User: What chemical problem does this site on the ABM domain-containing protein pose for a 76-residue minibinder?

Target: MIAVLFEAFPAEGKWDEYLDIAAELRPELSKLPGFIAIERFQSLTNPKKVLSLSFWQDESAISQWRAMEKHRIAQKQGRESVFEHYRLRVASVLRDYGMTEREQAPLDSQVIHNEQH

Starting binder: SALFAIIMMVFFPFLIALADARERRRRGGSSSEEEKVLKIFERVYKKLKKRAEKEGGASLRLLREKRRRMRELASQ

Here is the predicted structure of the unmutated complex.
């Protein structure tokens, strides 16, 4: 499973437009093969920052495509200095567990949790 | 702009999905997944195009470039 972390700074006064576009596109993104989930977060300490967090089933080819696209994006000029900055991270999810989803929890945490039930 | 940021964020999922669909095809899967990714991309492109035409400038150029890139990748 791959996690994609996209940080961006939508222009001030454009939050409603950002949310409207995101809502319009979510049904289409959810149809993509390998799509798991996406959610967007606003930073509490910097309310101008949005994090888009998404999860995907496959991982191996992604880093090659991302490196090529990142290089091409970095060559763009001028207009990015006028727009808000962005940053993209791609991560492999090593473990995925919660309070009820315990299969991937660490072994000692699984034992402690079961004894408390 | 908000639109420029969205185009950047949205294009990346399509690169992921296309790359993964190609990898599955190379492992003996169907080409129908690649076609589905491109079909979904065209629907998203049409929705974003309306907004990009009103804004113009960098957002419209970015959107057209990303569509061209997707078509180039699909033809390989």

Reply: The site mixes aromatic and aliphatic side chains with charged ones, so a binder must cover oily surface without stranding polar groups. Every structure and binding outcome here comes from prediction, not measurement. Mutations are in the binder, and the residues they touch are the target's. Each mutant is compared with the incumbent, the best design so far.

User: Val10 in helix 1 touches Leu25, and Val44 in helix 2 touches Leu25 and Glu28. What do V10W and V44M do together?

Reply: The pair is computed to be unfavorable and is dropped. Trp10 spreads across Ala22, Leu25, Leu29 and Arg40, while Met44 keeps the same partners. The indole may be too bulky, but neither mutation is isolated.

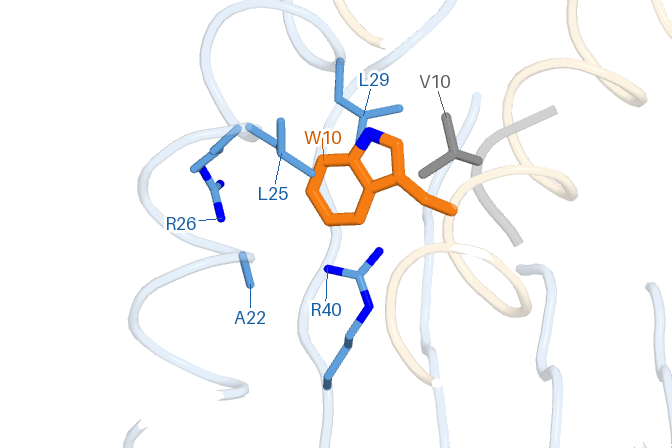
V10W beside Leu25, Leu29 and Arg40, with the old side chain gray, the new one orange and target residues blue. These views use one predicted model apiece and draw its polar contacts as dashes; the text goes by what most predictions agree on, which may be fewer bonds.

User: Met9 in helix 1 lies against Phe6 and Tyr18. What about M9E?

Reply: It is computed to be favorable and becomes the incumbent. Glu9 still touches Phe6, hydrogen-bonds to Tyr18 and Ser52, and forms a salt bridge with Arg40. The carboxylate probably satisfies polar groups that methionine could only cover.

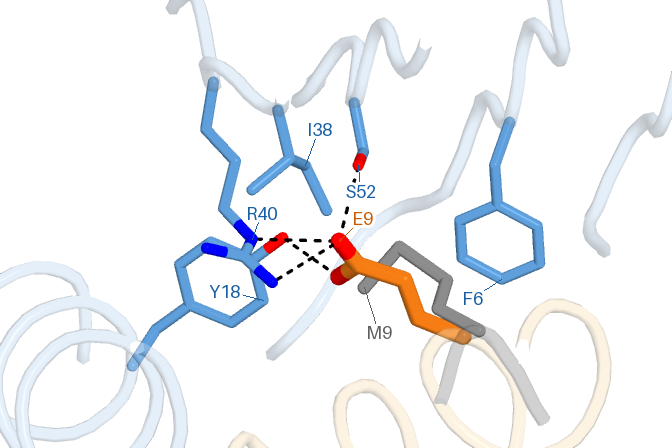
M9E with Phe6, Tyr18, Arg40 and Ser52.

User: And I6L, where helix 1 meets Tyr18, Ile21 and Ala22?

Reply: The computed effect is neutral, so Ile6 stays. Leucine keeps all three partners, suggesting that either branching pattern fits.

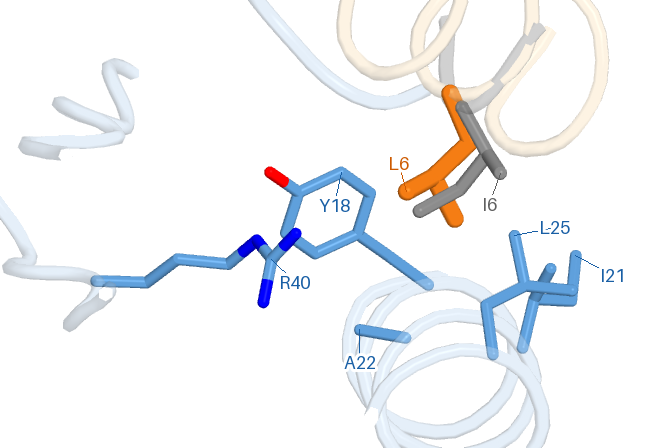
I6L with Tyr18, Ile21 and Ala22.

User: Arg69 in helix 3 sits near the similarly charged Arg72. How does R69D fare?

Reply: It is computed to make little difference and is not kept. The charge conflict disappears, but Asp69 finds no lasting partner.

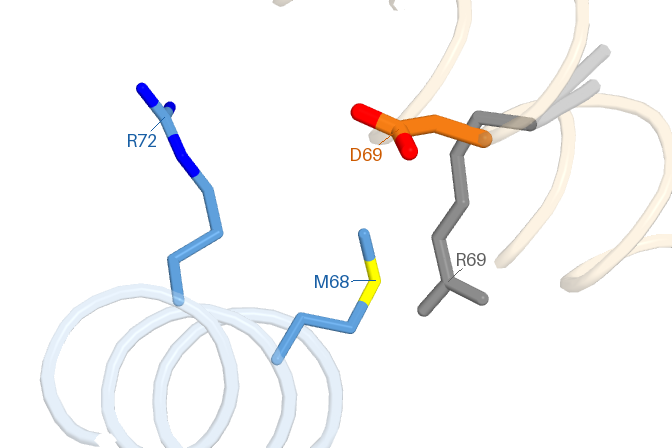
R69D near Met68 and Arg72.

User: Val10 now touches Leu25 and Leu29. What happens with V10M?

Reply: Predicted binding is about unchanged, and valine remains. Methionine meets the same two leucines, so its length apparently adds little.

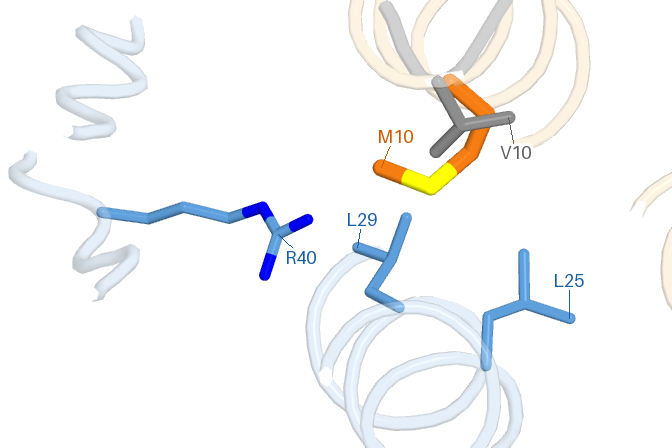
V10M with Leu25 and Leu29.

User: Pro13 in helix 1 contacts only Trp56. What does P13M do?

Reply: This mutation is computed to be favorable and is carried forward. Met13 reaches Leu29, Phe35 and Ile38 as well as Trp56, probably filling a hydrophobic pocket too deep for proline. Restoring a backbone NH may also steady the helix.

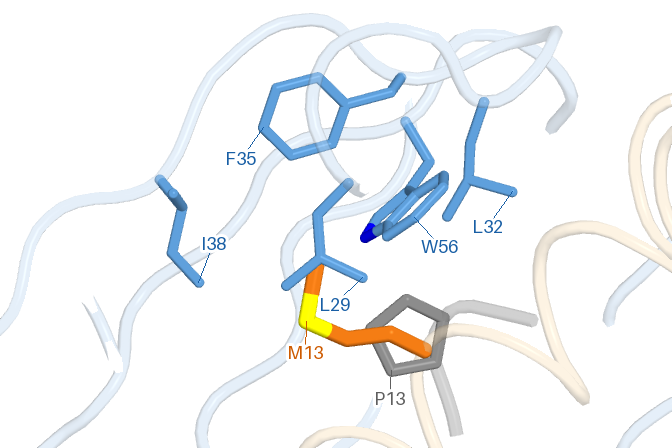
P13M with Leu29, Phe35, Ile38 and Trp56.

User: Ala2, early in helix 1, touches Glu17 and Tyr18, while Glu9 engages Phe6, Tyr18, Arg40 and Ser52. What about A2V with E9K?

Reply: The combination is computed to be unfavorable, so the incumbent stands. Val2 adds Lys14, but Lys9 loses both hydrogen bonds and puts a positive charge beside Arg40. That reversal is the likely cost.

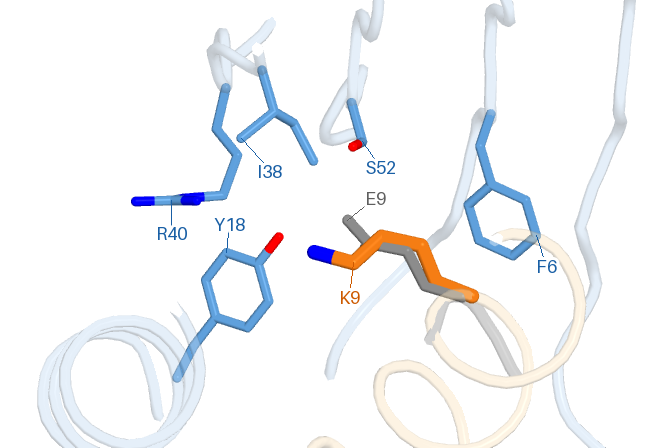
E9K with Tyr18, Arg40 and Ser52.

User: And A2V alone, at that Glu17 and Tyr18 contact?

Reply: It is computed to be neutral and is set aside, although Val2 adds contact with Lys14 and Pro10, including a backbone hydrogen bond to the proline. This points to E9K as the cause of the preceding loss.

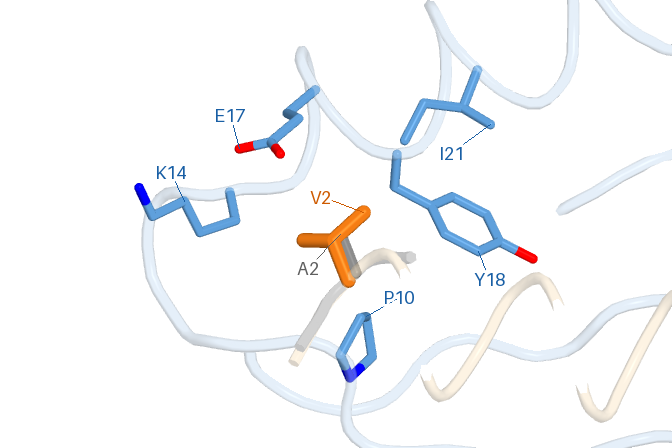
A2V with Pro10, Lys14, Glu17 and Tyr18.

User: Met13 touches Leu29, Phe35, Ile38 and Trp56. Arg51 in helix 2 rests on Ile21 and pairs with Asp20 and Glu24. How do M13P and R51Y fare?

Reply: Together they are computed to be unfavorable and are discarded. Pro13 retains only Trp56. Tyr51 keeps Ile21 and hydrogen-bonds to Glu24, but both salt bridges go. Emptying the pocket fits the earlier result at position 13, though the lost charge may also matter.

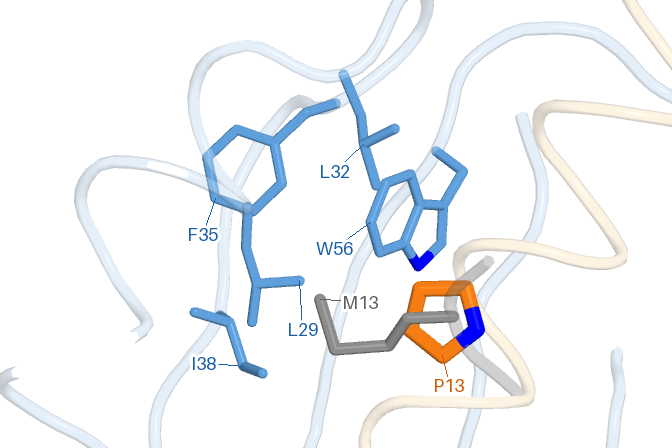
M13P with Leu29, Phe35, Ile38 and Trp56.

User: What about A2F with V10M? Ala2 touches Glu17 and Tyr18, and Val10 touches Leu29.

Reply: The computed outcome is about level, so neither is adopted. Phe2 lies against Ala11, Lys14, Glu17 and Ile21, and Met10 adds Leu25. Extra contact evidently need not improve predicted binding.

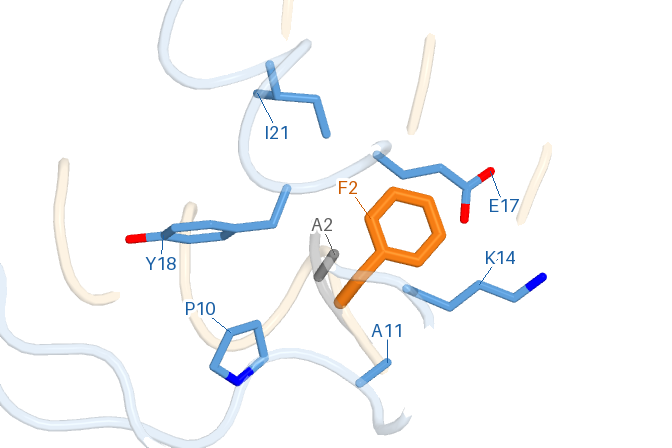
A2F with Ala11, Lys14, Glu17 and Ile21.

User: Phe12 in helix 1 meets Phe6, Tyr86 and Leu88. What does F12H change?

Reply: It is computed to be neutral, and phenylalanine stays. His12 loses Phe6 but keeps the other two, so a smaller, more polar ring seems adequate.

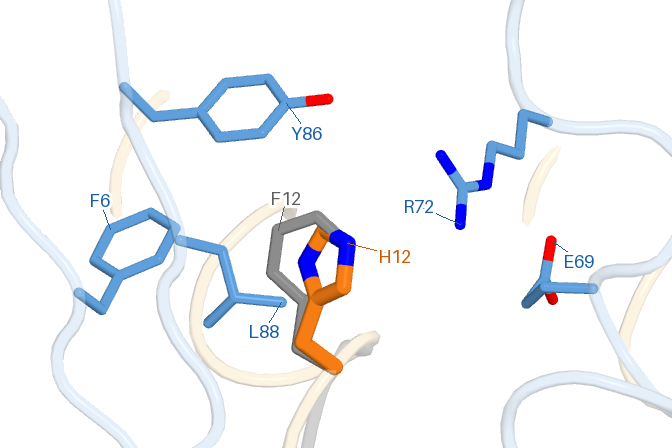
F12H with Phe6, Tyr86 and Leu88.

User: Arg24 in helix 1 only grazes Pro33, Gly34 and Asp58. And R24E?

Reply: The prediction hardly moves, leaving Arg24 in place. Glu24 holds no consistent contact, suggesting that this peripheral charge matters little.

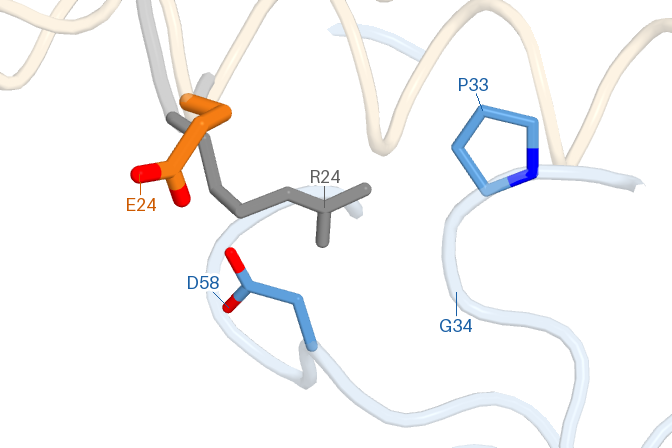
R24E near Pro33, Gly34 and Asp58.

User: Ile6 touches Tyr18, Ile21 and Ala22, and the binder's Asp20 in helix 1 lies against Asp58. What do I6L and D20G do?

Reply: The pair is computed to be favorable, and both enter the incumbent. Leu6 keeps the same partners, Gly20 just brushes Ala61, and the binder's N-terminus gains backbone hydrogen bonds to Pro10. Since I6L was neutral earlier, removing an acid beside Asp58 is a plausible explanation, but D20G is never tested alone.

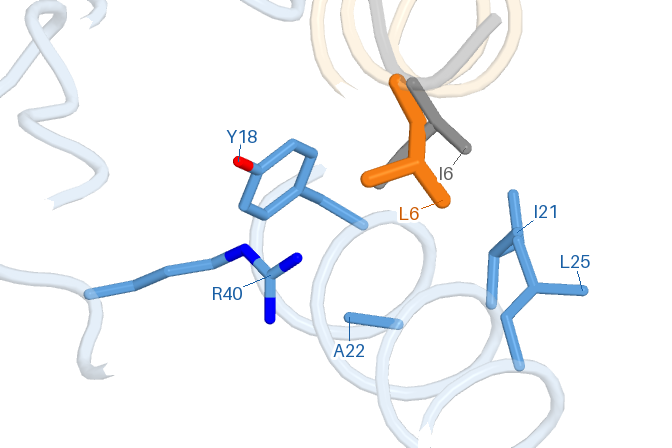
I6L with Tyr18, Ile21 and Ala22.

User: Met8 in helix 1 touches Phe6 and Tyr86. Arg69 now contacts His71 and Arg72 and hydrogen-bonds to the Met68 backbone. What about M8P with R69D?

Reply: This mutant is computed to be favorable, so both mutations are retained. Pro8 keeps both aromatic partners and adds Glu84, while Asp69 forms a salt bridge with Arg72. R69D alone was neutral in an earlier design, so proline may help seat the binder for that pairing, but the credit cannot be divided.

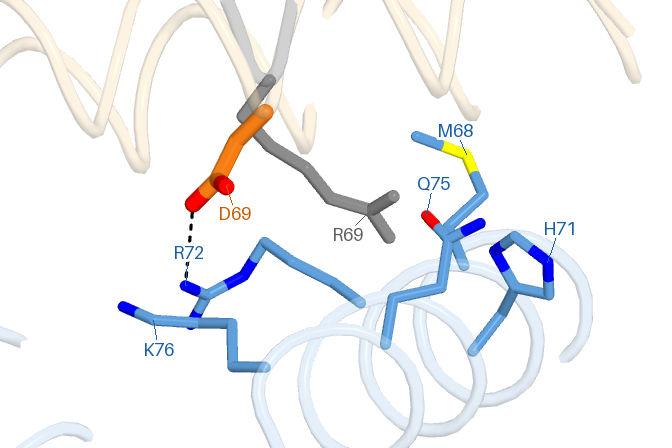
R69D with Met68, His71 and Arg72.

User: Ala19 in helix 1 sits against Gln64 and Trp65. How does A19D fare?

Reply: It is computed to be unfavorable, and alanine stays. Asp19 touches Ala61 and hydrogen-bonds to Gln64 but loses Trp65. One hydrogen bond probably cannot repay the cost of partly burying a charge.

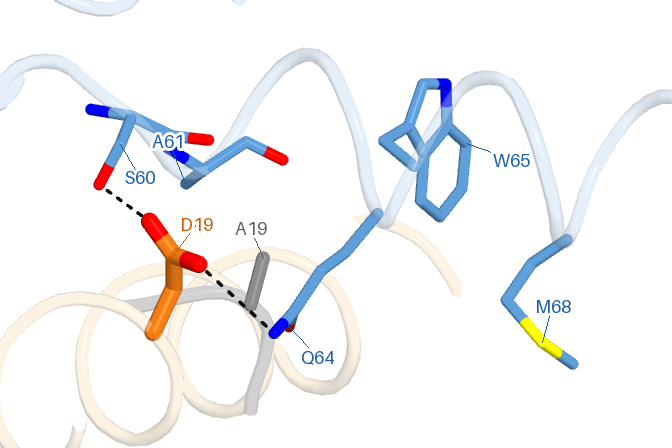
A19D with Ala61, Gln64 and Trp65.

User: Ala17 in helix 1 touches Leu32, and Leu62 in helix 3 touches Val82 and Glu84. What about A17G with L62V?

Reply: The computed effect is neutral, and neither is kept. Gly17 only skims Pro33 and Trp56, while Val62 retains both partners. Smaller residues seem tolerated at these positions.

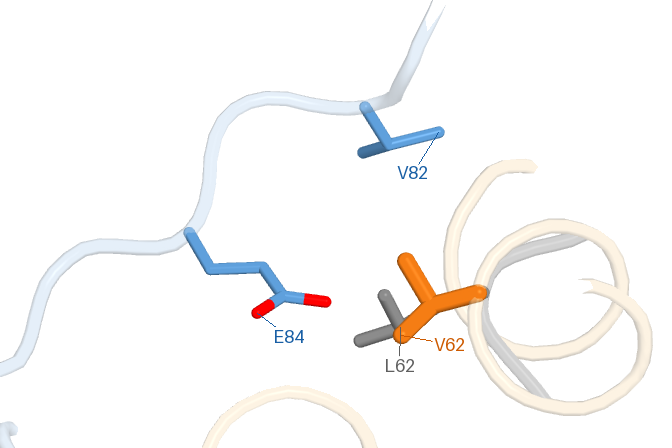
L62V with Val82 and Glu84.

User: And A2F with A17I, replacing the alanines against Glu17 and Tyr18 and against Leu32?

Reply: That is computed to be strongly unfavorable, so the incumbent holds. Phe2 meets Pro10, Lys14, Trp15, Tyr18 and Val50, and Ile17 touches Leu32 and Pro33. The binder's Glu9 loses its hydrogen bond to Tyr18. A2F was tolerated in another combination, so isoleucine may be displacing the helix, though both could contribute.

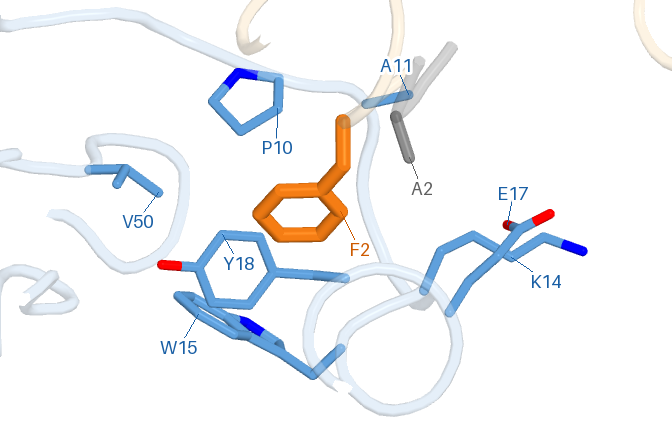
A2F with Pro10, Lys14, Trp15, Tyr18 and Val50.

User: Phe4 in helix 1 touches Val82, and Leu48 in helix 2 touches Leu25. What do F4V and L48I do?

Reply: They are computed to be about neutral and are not adopted. Val4 makes only a glancing contact with Phe83, and Ile48 keeps Leu25. The ring at position 4 appears dispensable.

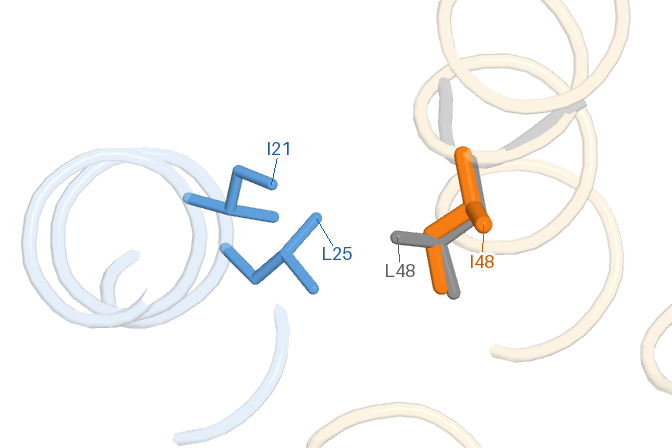
L48I with Ile21 and Leu25.

User: What about A17V alone, at the Leu32 contact?

Reply: It is computed to be unfavorable and is dropped. Val17 adds Trp56, but the binder's Met13 loses Leu29 and Phe35, and its Val10 loses Leu29. A branched side chain probably props the helix away from the pocket, consistent with the isoleucine and glycine mutants.

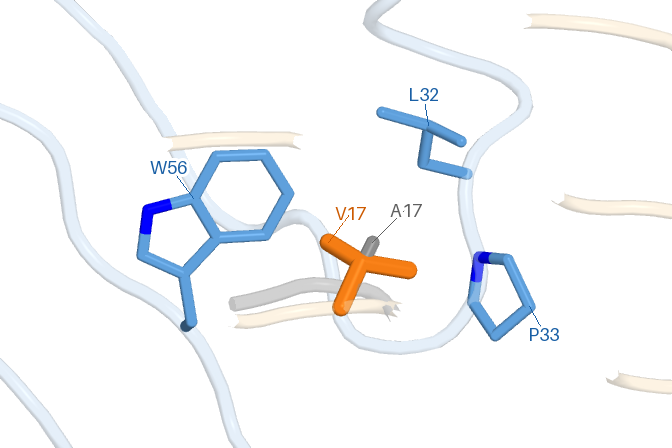
A17V with Leu32 and Trp56.

User: Which design comes out best?

Reply: The one carrying I6L, M8P, M9E, P13M, D20G and R69D. Its computed binding is far more favorable than the starting design's, and its interface is predicted with confidence.

Final binder: SALFALIPEVFFMFLIALAGARERRRRGGSSSEEEKVLKIFERVYKKLKKRAEKEGGASLRLLREKRRDMRELASQ

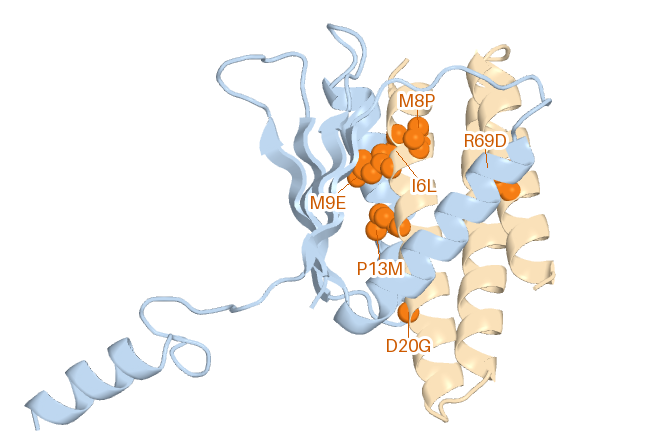
The final complex, with the target pale blue, the binder pale orange and side chains that differ from the start as orange spheres.

User: So what does this target want from a binder?

Reply: The predictions favor an interface carried by helix 1, with an acid at binder position 9 for the target's Arg40, Tyr18 and Ser52, and a long hydrophobic side chain at 13 for its Leu29, Phe35, Ile38 and Trp56. Binder positions 6 and 10 suit aliphatic residues, 12 accepts either ring tried, and 17 and 19 suit alanine. Glycine at 20, proline at 8 and aspartate at 69 are favored too, though only within paired mutations.

The predictions argue against a positive charge at 9, proline at 13, branched bulk at 17, an acid at 19 and possibly tryptophan at 10. Adding contacts at position 2 brings no computed gain.